# Shaping a minibinder against a bacterial multi-ubiquitin protein

We began with a helical minibinder of 68 residues, which laid its first and third helices against a bacterial multi-ubiquitin domain-containing protein. Every structure and outcome here was computed, and none was measured.

The target: MAVEKDIEVEVWVNDKPVVLRGVRQTGASIKQAAITEGVRIDEDFVLSIELGGGRTKLVGDDDEVVVRAGERFLAIENDDNS

The starting binder: MVDKEQFMKNIEQIKEFVIENGLDLKEALEKLDKLYELVRESNDDEELDKYWDEFIDIYEEVEEAYDN

Predicted structure:
């Protein structure tokens, strides 16, 4: 398979390594990659990117993001179904 | 913050892609070599973030050359 032009960018989702193919991702694609790699989340979790200094930024399912090697994401269960 | 070791691996991946596919991107290869050394020597998170942005520009140039 000719995937050579799509680099493999390793990121962290909930402190677990997740390999992404390509630098252009969405919130949904990052969560799906994490699920595939065995991170215990599902597609309804809320994804945020850690910005340093204790700050986070929400990444919606359709929000496009250019990922960086070693970037840290948090996926937190959405507990709105009660 | 960009992970230096992963970043350096990503630079090598793109260099190998250019070479293996015979792309005539001599200037991009020179930029990647310089960027690799700059990343290796840097201990500044903001500097590394800027280098990643430069890397993305080069990556897109390689992508364009391959697709056209």
């Amino acid at each position: 398979m000719a995937v050579e032009k799509d680099i493999e960018v390793e990121v962290w989702v909930n402190d677990k390594p997740v390999v992404l193919r390509g630098v252009r991702q969405t919130g949904a694609s990052i969560k799906q990659a994490a699920i595939t790699e065995g991170v215990r989340i599902d597609e309804d979790f809320v994804l945020s990117i850690e910005l340093g200094g204790g700050r986070t930024k929400l990444v919606g399912d359709d929000d496009e993001v250019v990922v960086r090697a070693g970037e840290r994401f948090l996926a937190i269960e959405n507990d709105d179904n009660s | 913050m960009v992970d230096k070791e992963q970043f350096m691996k990503n630079i090598e991946q793109i260099k190998e892609f250019v070479i293996e596919n015979g792309l005539d991107l001599k200037e991009a290869l020179e930029k990647l070599d310089k960027l690799y050394e700059l990343v290796r020597e840097s201990n500044d998170d903001e500097e590394l973030d800027k280098y990643w942005d430069e890397f993305i520009d080069i990556y897109e140039e390689v992508e364009e050359a391959y697709d056209n």

Helix 1 gathered around the target's Ile7. From helix 3, the binder's Trp52 lay against target residues 67 to 69, and its Ile56 covered target Val23 and Val66. Nearby acidic side chains paired with the target's Arg24 and Arg68.

Every swap was made on the binder, in the best design so far, which we'll call the baseline.

## Variant 1

First came Met1 to Ser, Gln6 to Leu and Asn10 to Ser. Met1 had grazed target Ala69 and Gly70, while both amides hydrogen-bonded to the backbone of target Glu8.

This variant came out ahead in the prediction and became the baseline. Leu6 still rested on target Glu10 and Ala69, and the binder's Gln13 picked up a bond to that same backbone, perhaps compensating for the lost amides.

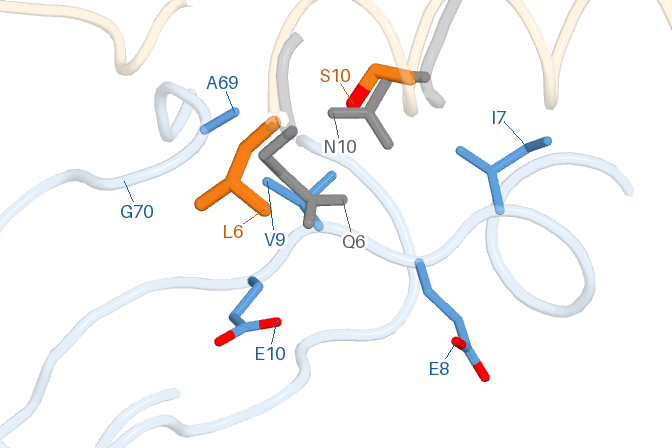
Gln6 to Leu and Asn10 to Ser near target Glu8, Glu10 and Ala69, with old side chains gray, new ones orange and target residues blue. Here and below, any dashes link polar atoms that lie close in one sampled model; some don't hold up in repeat predictions, and the text doesn't count them.

## Variant 2

Trp52 to His changed the ring lying along target residues 67 to 69, and Glu60 to Phe replaced a salt-bridge partner of target Arg24.

The predicted effect was strongly negative, and no reliable complex emerged. Possibly histidine was too small to cover the tryptophan's patch.

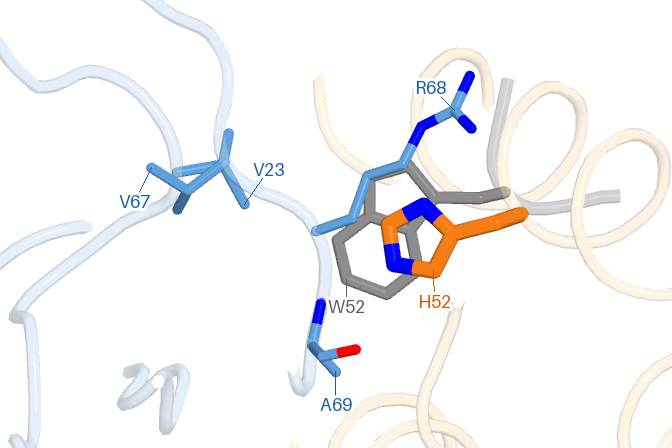
Trp52 to His beside target Val67, Arg68 and Ala69.

## Variant 3

Next were Asp49 to Asn, which rested against target Arg68, and Glu60 to Lys, at the salt bridge with target Arg24.

The pair was predicted to bind more weakly. Asn49 kept its contact, but Lys60 found no steady partner, plausibly because the arginine repelled it.

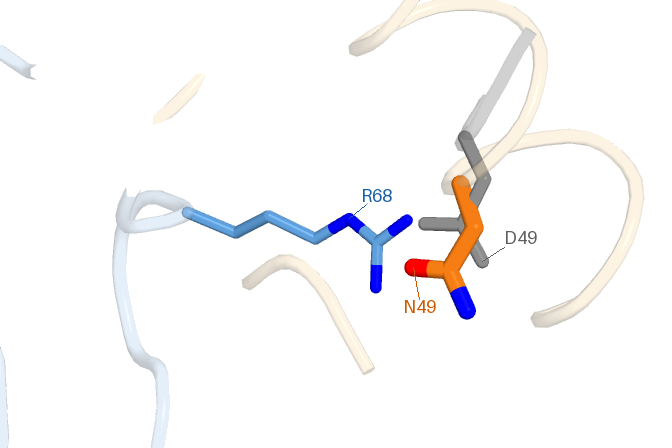
Asp49 to Asn beside target Arg68.

## Variant 4

Leu6 to Ile came with Phe7 to Asn. The leucine had leaned on target Glu10 and Ala69, and the phenylalanine just reached the latter.

This one fell far behind in the prediction, without a dependable placement. Both newcomers favor helices less, which may have unsettled helix 1.

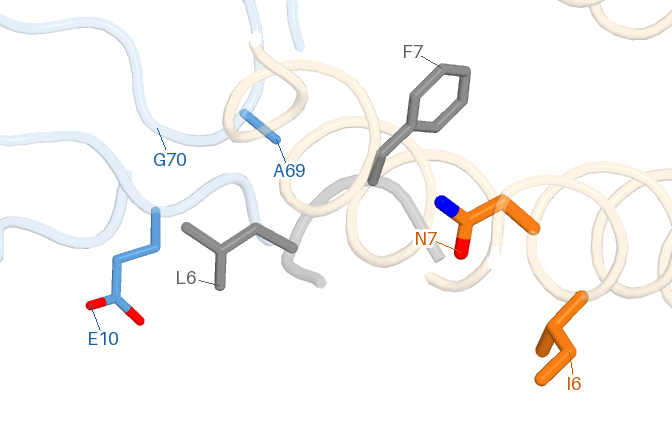
Leu6 to Ile and Phe7 to Asn near target Glu10 and Ala69.

## Variant 5

Gln13 to Lys and Ile14 to Trp changed two neighbors of target Ile7. The glutamine also held the backbone of target Glu8.

Predicted binding was much weaker. The binder shifted, with Lys13 forming a salt bridge to target Glu8 and Trp14 spanning target residues 5 to 7. Its Ile56 lost target Val66, so the new contacts may have come at the expense of better ones.

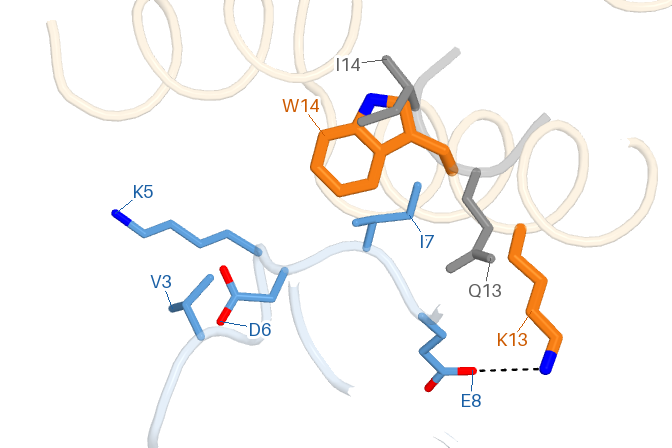
Gln13 to Lys and Ile14 to Trp near target Lys5 through Glu8.

## Variant 6

Here we had Ile14 to Trp, Ile56 to Lys and Tyr66 to Ile. On the target, the first had touched Ile7, the second Val23 and Val66, and the third Ala2.

The prediction put this variant far behind, with no convincing arrangement. Pressing a charge against two valines was one likely cost.

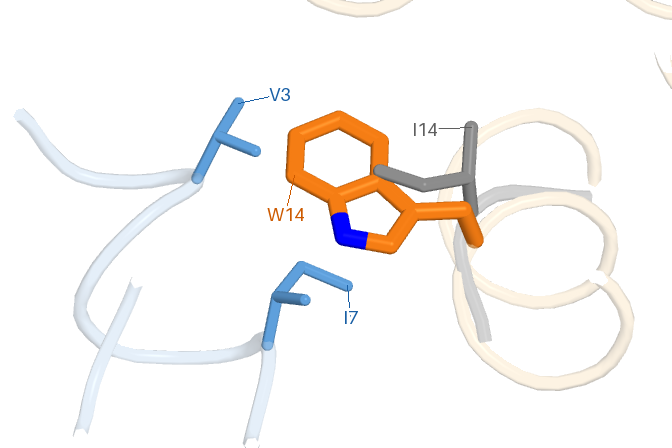
Ile14 to Trp near target Val3 and Ile7.

## Variant 7

Leu6 to Thr, Phe7 to Leu and Ile14 to Leu all fell in helix 1. The first two sat by target Ala69, the third on target Ile7.

The effect was sharply negative in the prediction, leaving the docking uncertain. Threonine may have supported the helix poorly, though no swap was isolated.

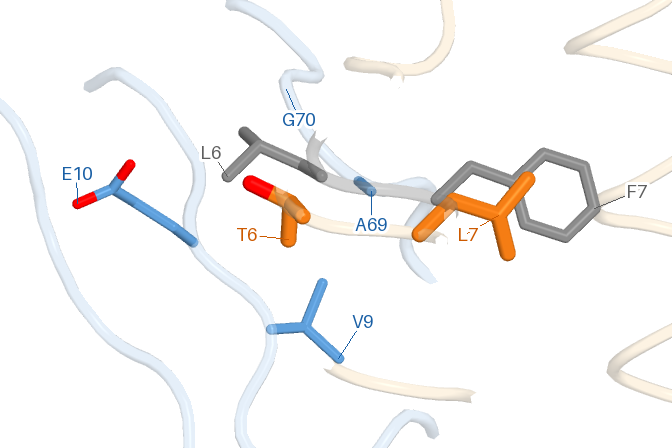
Leu6 to Thr and Phe7 to Leu near target Glu10 and Ala69.

## Variant 8

Now consider Asp3 to Asn with Gln13 to Val. Asp3 had shared a backbone hydrogen bond with target Ala69, and Gln13 had engaged target Ile7 and Glu8.

This design was predicted to bind more tightly and was carried forward. In a shifted pose, Asn3 hydrogen-bonded to target Glu10, Val13 met target Asp6, and the binder's Ser1 backbone bonded to target Trp12. Removing a negative charge may have eased the approach to that glutamate.

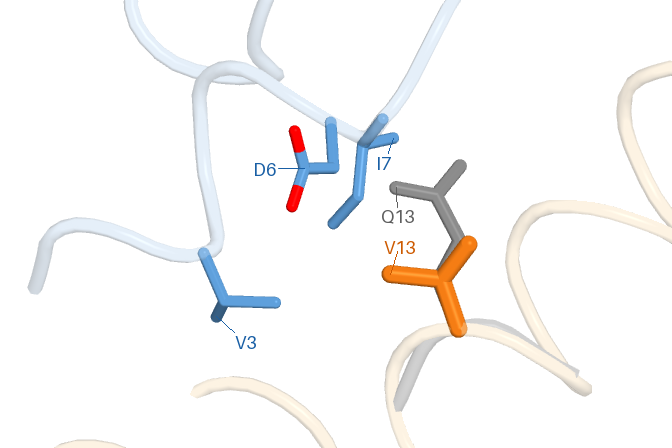
Gln13 to Val near target Val3, Asp6 and Ile7.

## Variant 9

Asn3 to Gly removed the side chain bonded to target Glu10. Tyr59 to Ser removed a ring touching target Met1, Glu4, Ile7 and Val23.

Much weaker binding was predicted, and the binder could not be placed reliably. Serine probably could not fill the tyrosine's space, and glycine may have loosened the loop.

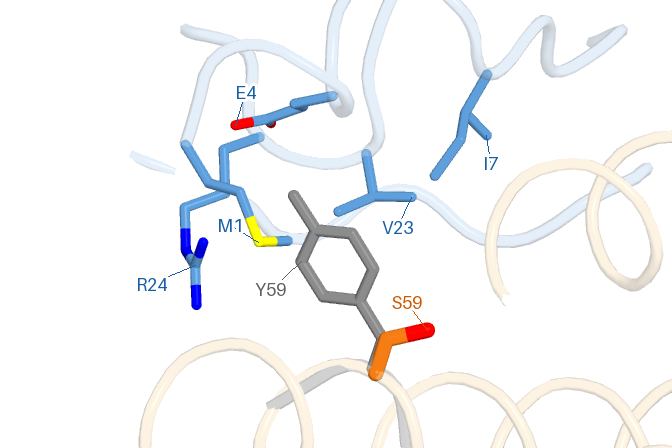
Tyr59 to Ser among target Met1, Glu4, Ile7 and Val23.

## Variant 10

Asp49 to Tyr and Glu60 to Phe exchanged acids for aromatics. Asp49 had formed a salt bridge with target Arg68, while Glu60 by now scarcely reached target Arg24.

The predicted effect was positive, and both swaps entered the baseline. Tyr49 lay on target Arg68 and Gly70, and Phe60 on target Arg24 and Val66. Arginine's flat head and long stem plausibly suited these rings. That cast suspicion on His52 in variant 2, although the baseline had changed since.

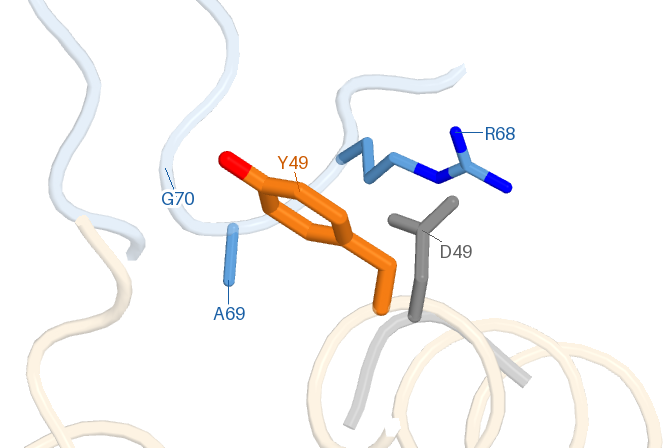
Asp49 to Tyr beside target Arg68, Ala69 and Gly70.

## Variant 11

This variant combined Leu6 to Asp, Phe17 to Gln and Glu63 to Phe. Leu6 had skimmed target Glu8 and Glu10, Phe17 covered target Met1 and Val3, and Glu63 paired with target Arg24.

It landed far behind in the prediction, lacking a trustworthy pose. An acid among acids, lost hydrophobic cover and a missing salt bridge could each have contributed.

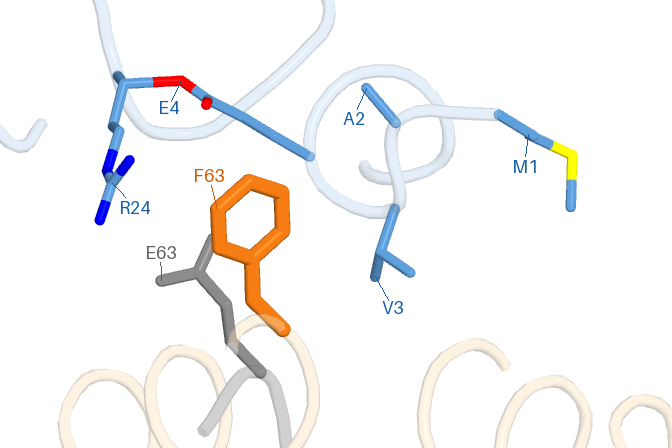
Glu63 to Phe near target Met1, Glu4 and Arg24.

## Variant 12

Ser10 to Ala and Ile14 to Leu altered two side chains resting on target Ile7.

Predicted binding was essentially unchanged, so the baseline stayed. Both positions eased away from that isoleucine while the binder's Tyr59 regained it, perhaps balancing the loss.

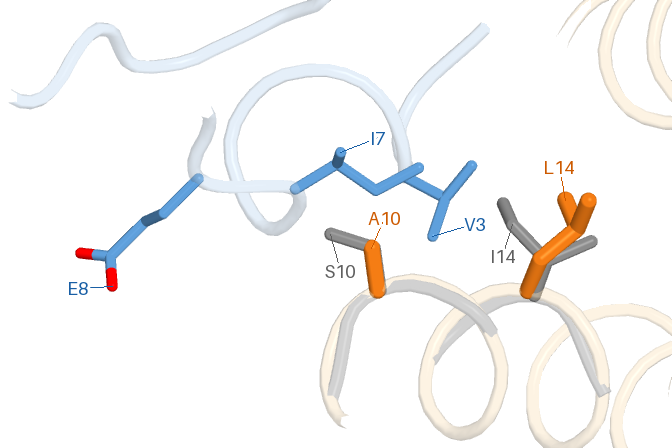
Ser10 to Ala and Ile14 to Leu near target Val3 and Ile7.

## Variant 13

Ser1 to Phe and Tyr49 to Trp both added bulk. The serine's backbone had bonded to target Trp12, and the tyrosine had covered target Arg68 and Gly70.

The variant was predicted to bind far more weakly. Phe1 moved to target Ala69, while Trp49 kept target Arg68 and bonded to the alanine's backbone. The lost bond at position 1 may have mattered, but the contacts did not explain so large a drop.

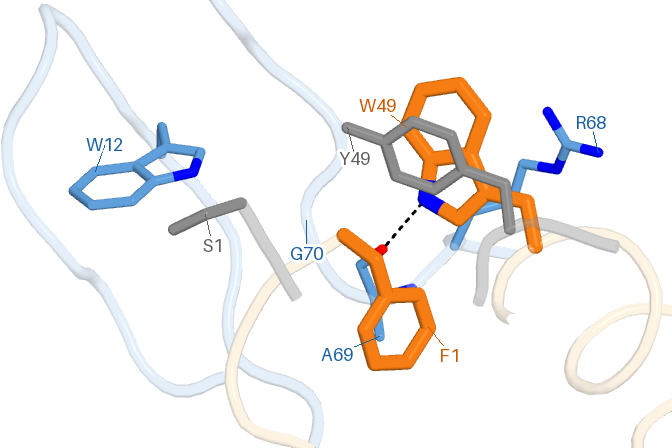
Ser1 to Phe and Tyr49 to Trp near target Trp12, Arg68 and Ala69.

## Variant 14

Val2 to Leu, Ser10 to Asn and Glu63 to Gln changed partners of target Ala69, Ile7 and Arg24, respectively.

The predicted effect was heavily negative, with no credible complex. Neutralizing the arginine's partner was one possible cause.

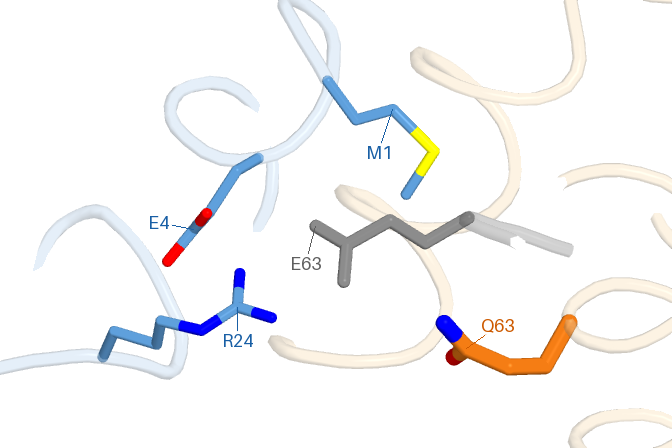
Glu63 to Gln near target Met1, Glu4 and Arg24.

## Variant 15

Then came Ser1 to Val, Ser10 to Leu and Phe60 to Asp. The serines had contacted target Trp12 and Ile7, and the ring had lain across target Arg24 and Val66.

These swaps came out far behind in the prediction, and the pose was unresolved. Leucine may have crowded helix 1's contact, or aspartate may have suited the valine poorly.

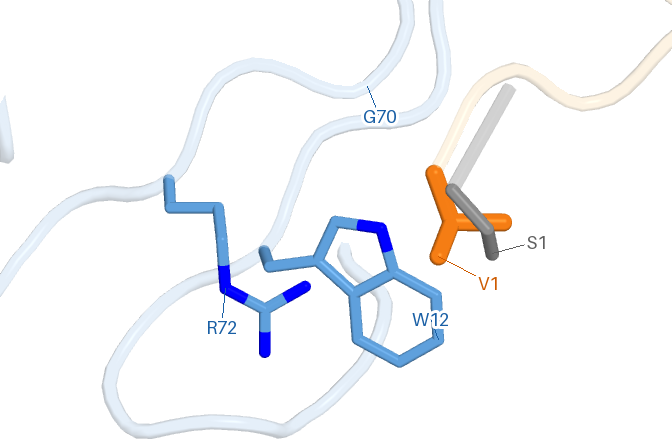
Ser1 to Val near target Trp12, Gly70 and Arg72.

## Variant 16

Ser10 to Lys, Tyr49 to Phe and Glu63 to Arg replaced residues touching target Ile7, Arg68 and Arg24, in that order.

Binding was predicted to be far weaker, with no secure placement. Reversing the charge at position 63 likely turned a salt bridge into repulsion, though Lys10 could share the blame.

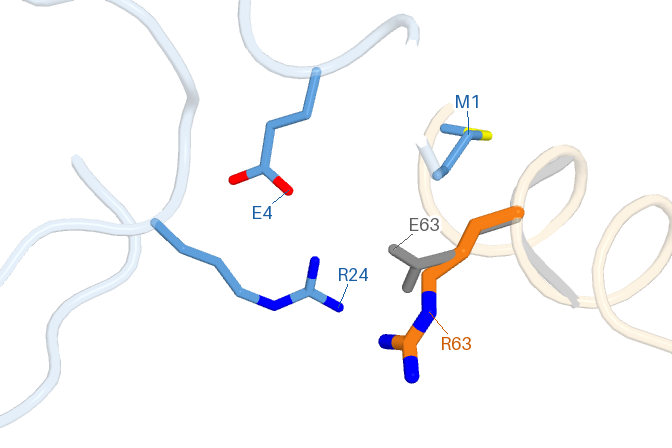
Glu63 to Arg near target Met1, Glu4 and Arg24.

## Variant 17

Ser10 to Asn and Val13 to Ile enlarged two residues on target Ile7, while Tyr49 to Ala took the ring off target Arg68 and Gly70.

The prediction came out about level, and the baseline stood. Ala49 hardly reached the arginine, but Asn10 bonded to the backbone of target Glu8, and Ile13 covered target Asp6 and Ile7. Those gains may have offset the missing ring.

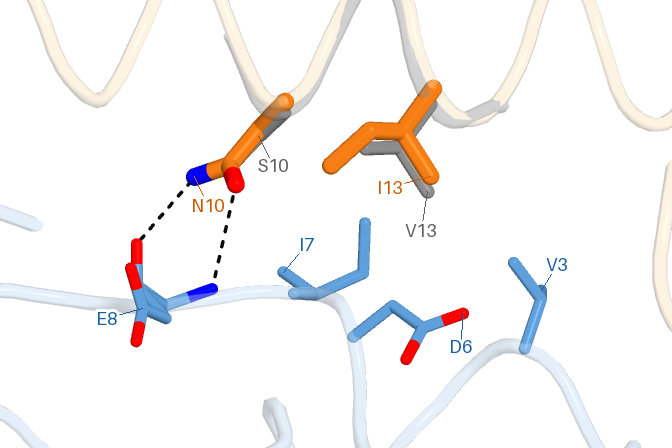
Ser10 to Asn and Val13 to Ile near target Asp6, Ile7 and Glu8.

## What the target wants from a binder

The best design was variant 10, which came out far ahead of the start in the prediction. It carried Met1 to Ser, Asp3 to Asn, Gln6 to Leu, Asn10 to Ser, Gln13 to Val, Asp49 to Tyr and Glu60 to Phe.

Its sequence: SVNKELFMKSIEVIKEFVIENGLDLKEALEKLDKLYELVRESNDDEELYKYWDEFIDIYFEVEEAYDN

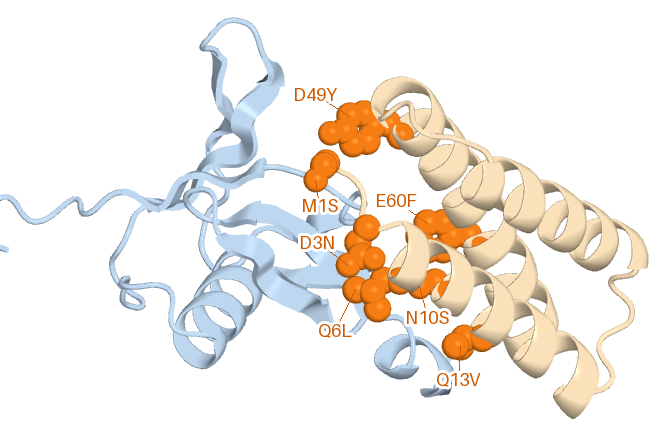
The final complex, with the target pale blue, the binder pale orange and side chains changed from the start as orange spheres.

Because swaps always came in groups, each position's preference remains an inference. On helix 3, the predictions favored a broad hydrophobic face: Trp52 along target residues 67 to 69, Ile56 on target Val23 and Val66, and Tyr59 by target Met1. They also favored aromatics at 49 and 60 against the target's arginines, though the ring at 49 seemed replaceable, and an acid at 63 for target Arg24.

Elsewhere on the binder, they favored Ser1 and a neutral Asn3 for hydrogen bonds, modest side chains at 10, 13 and 14 around target Ile7, and keeping Leu6, Phe7 and Phe17. They disfavored designs that shrank Trp52 or Tyr59, put lysine at 56 or 60, gave up Glu63, or brought bulky residues to 1, 10 or 14.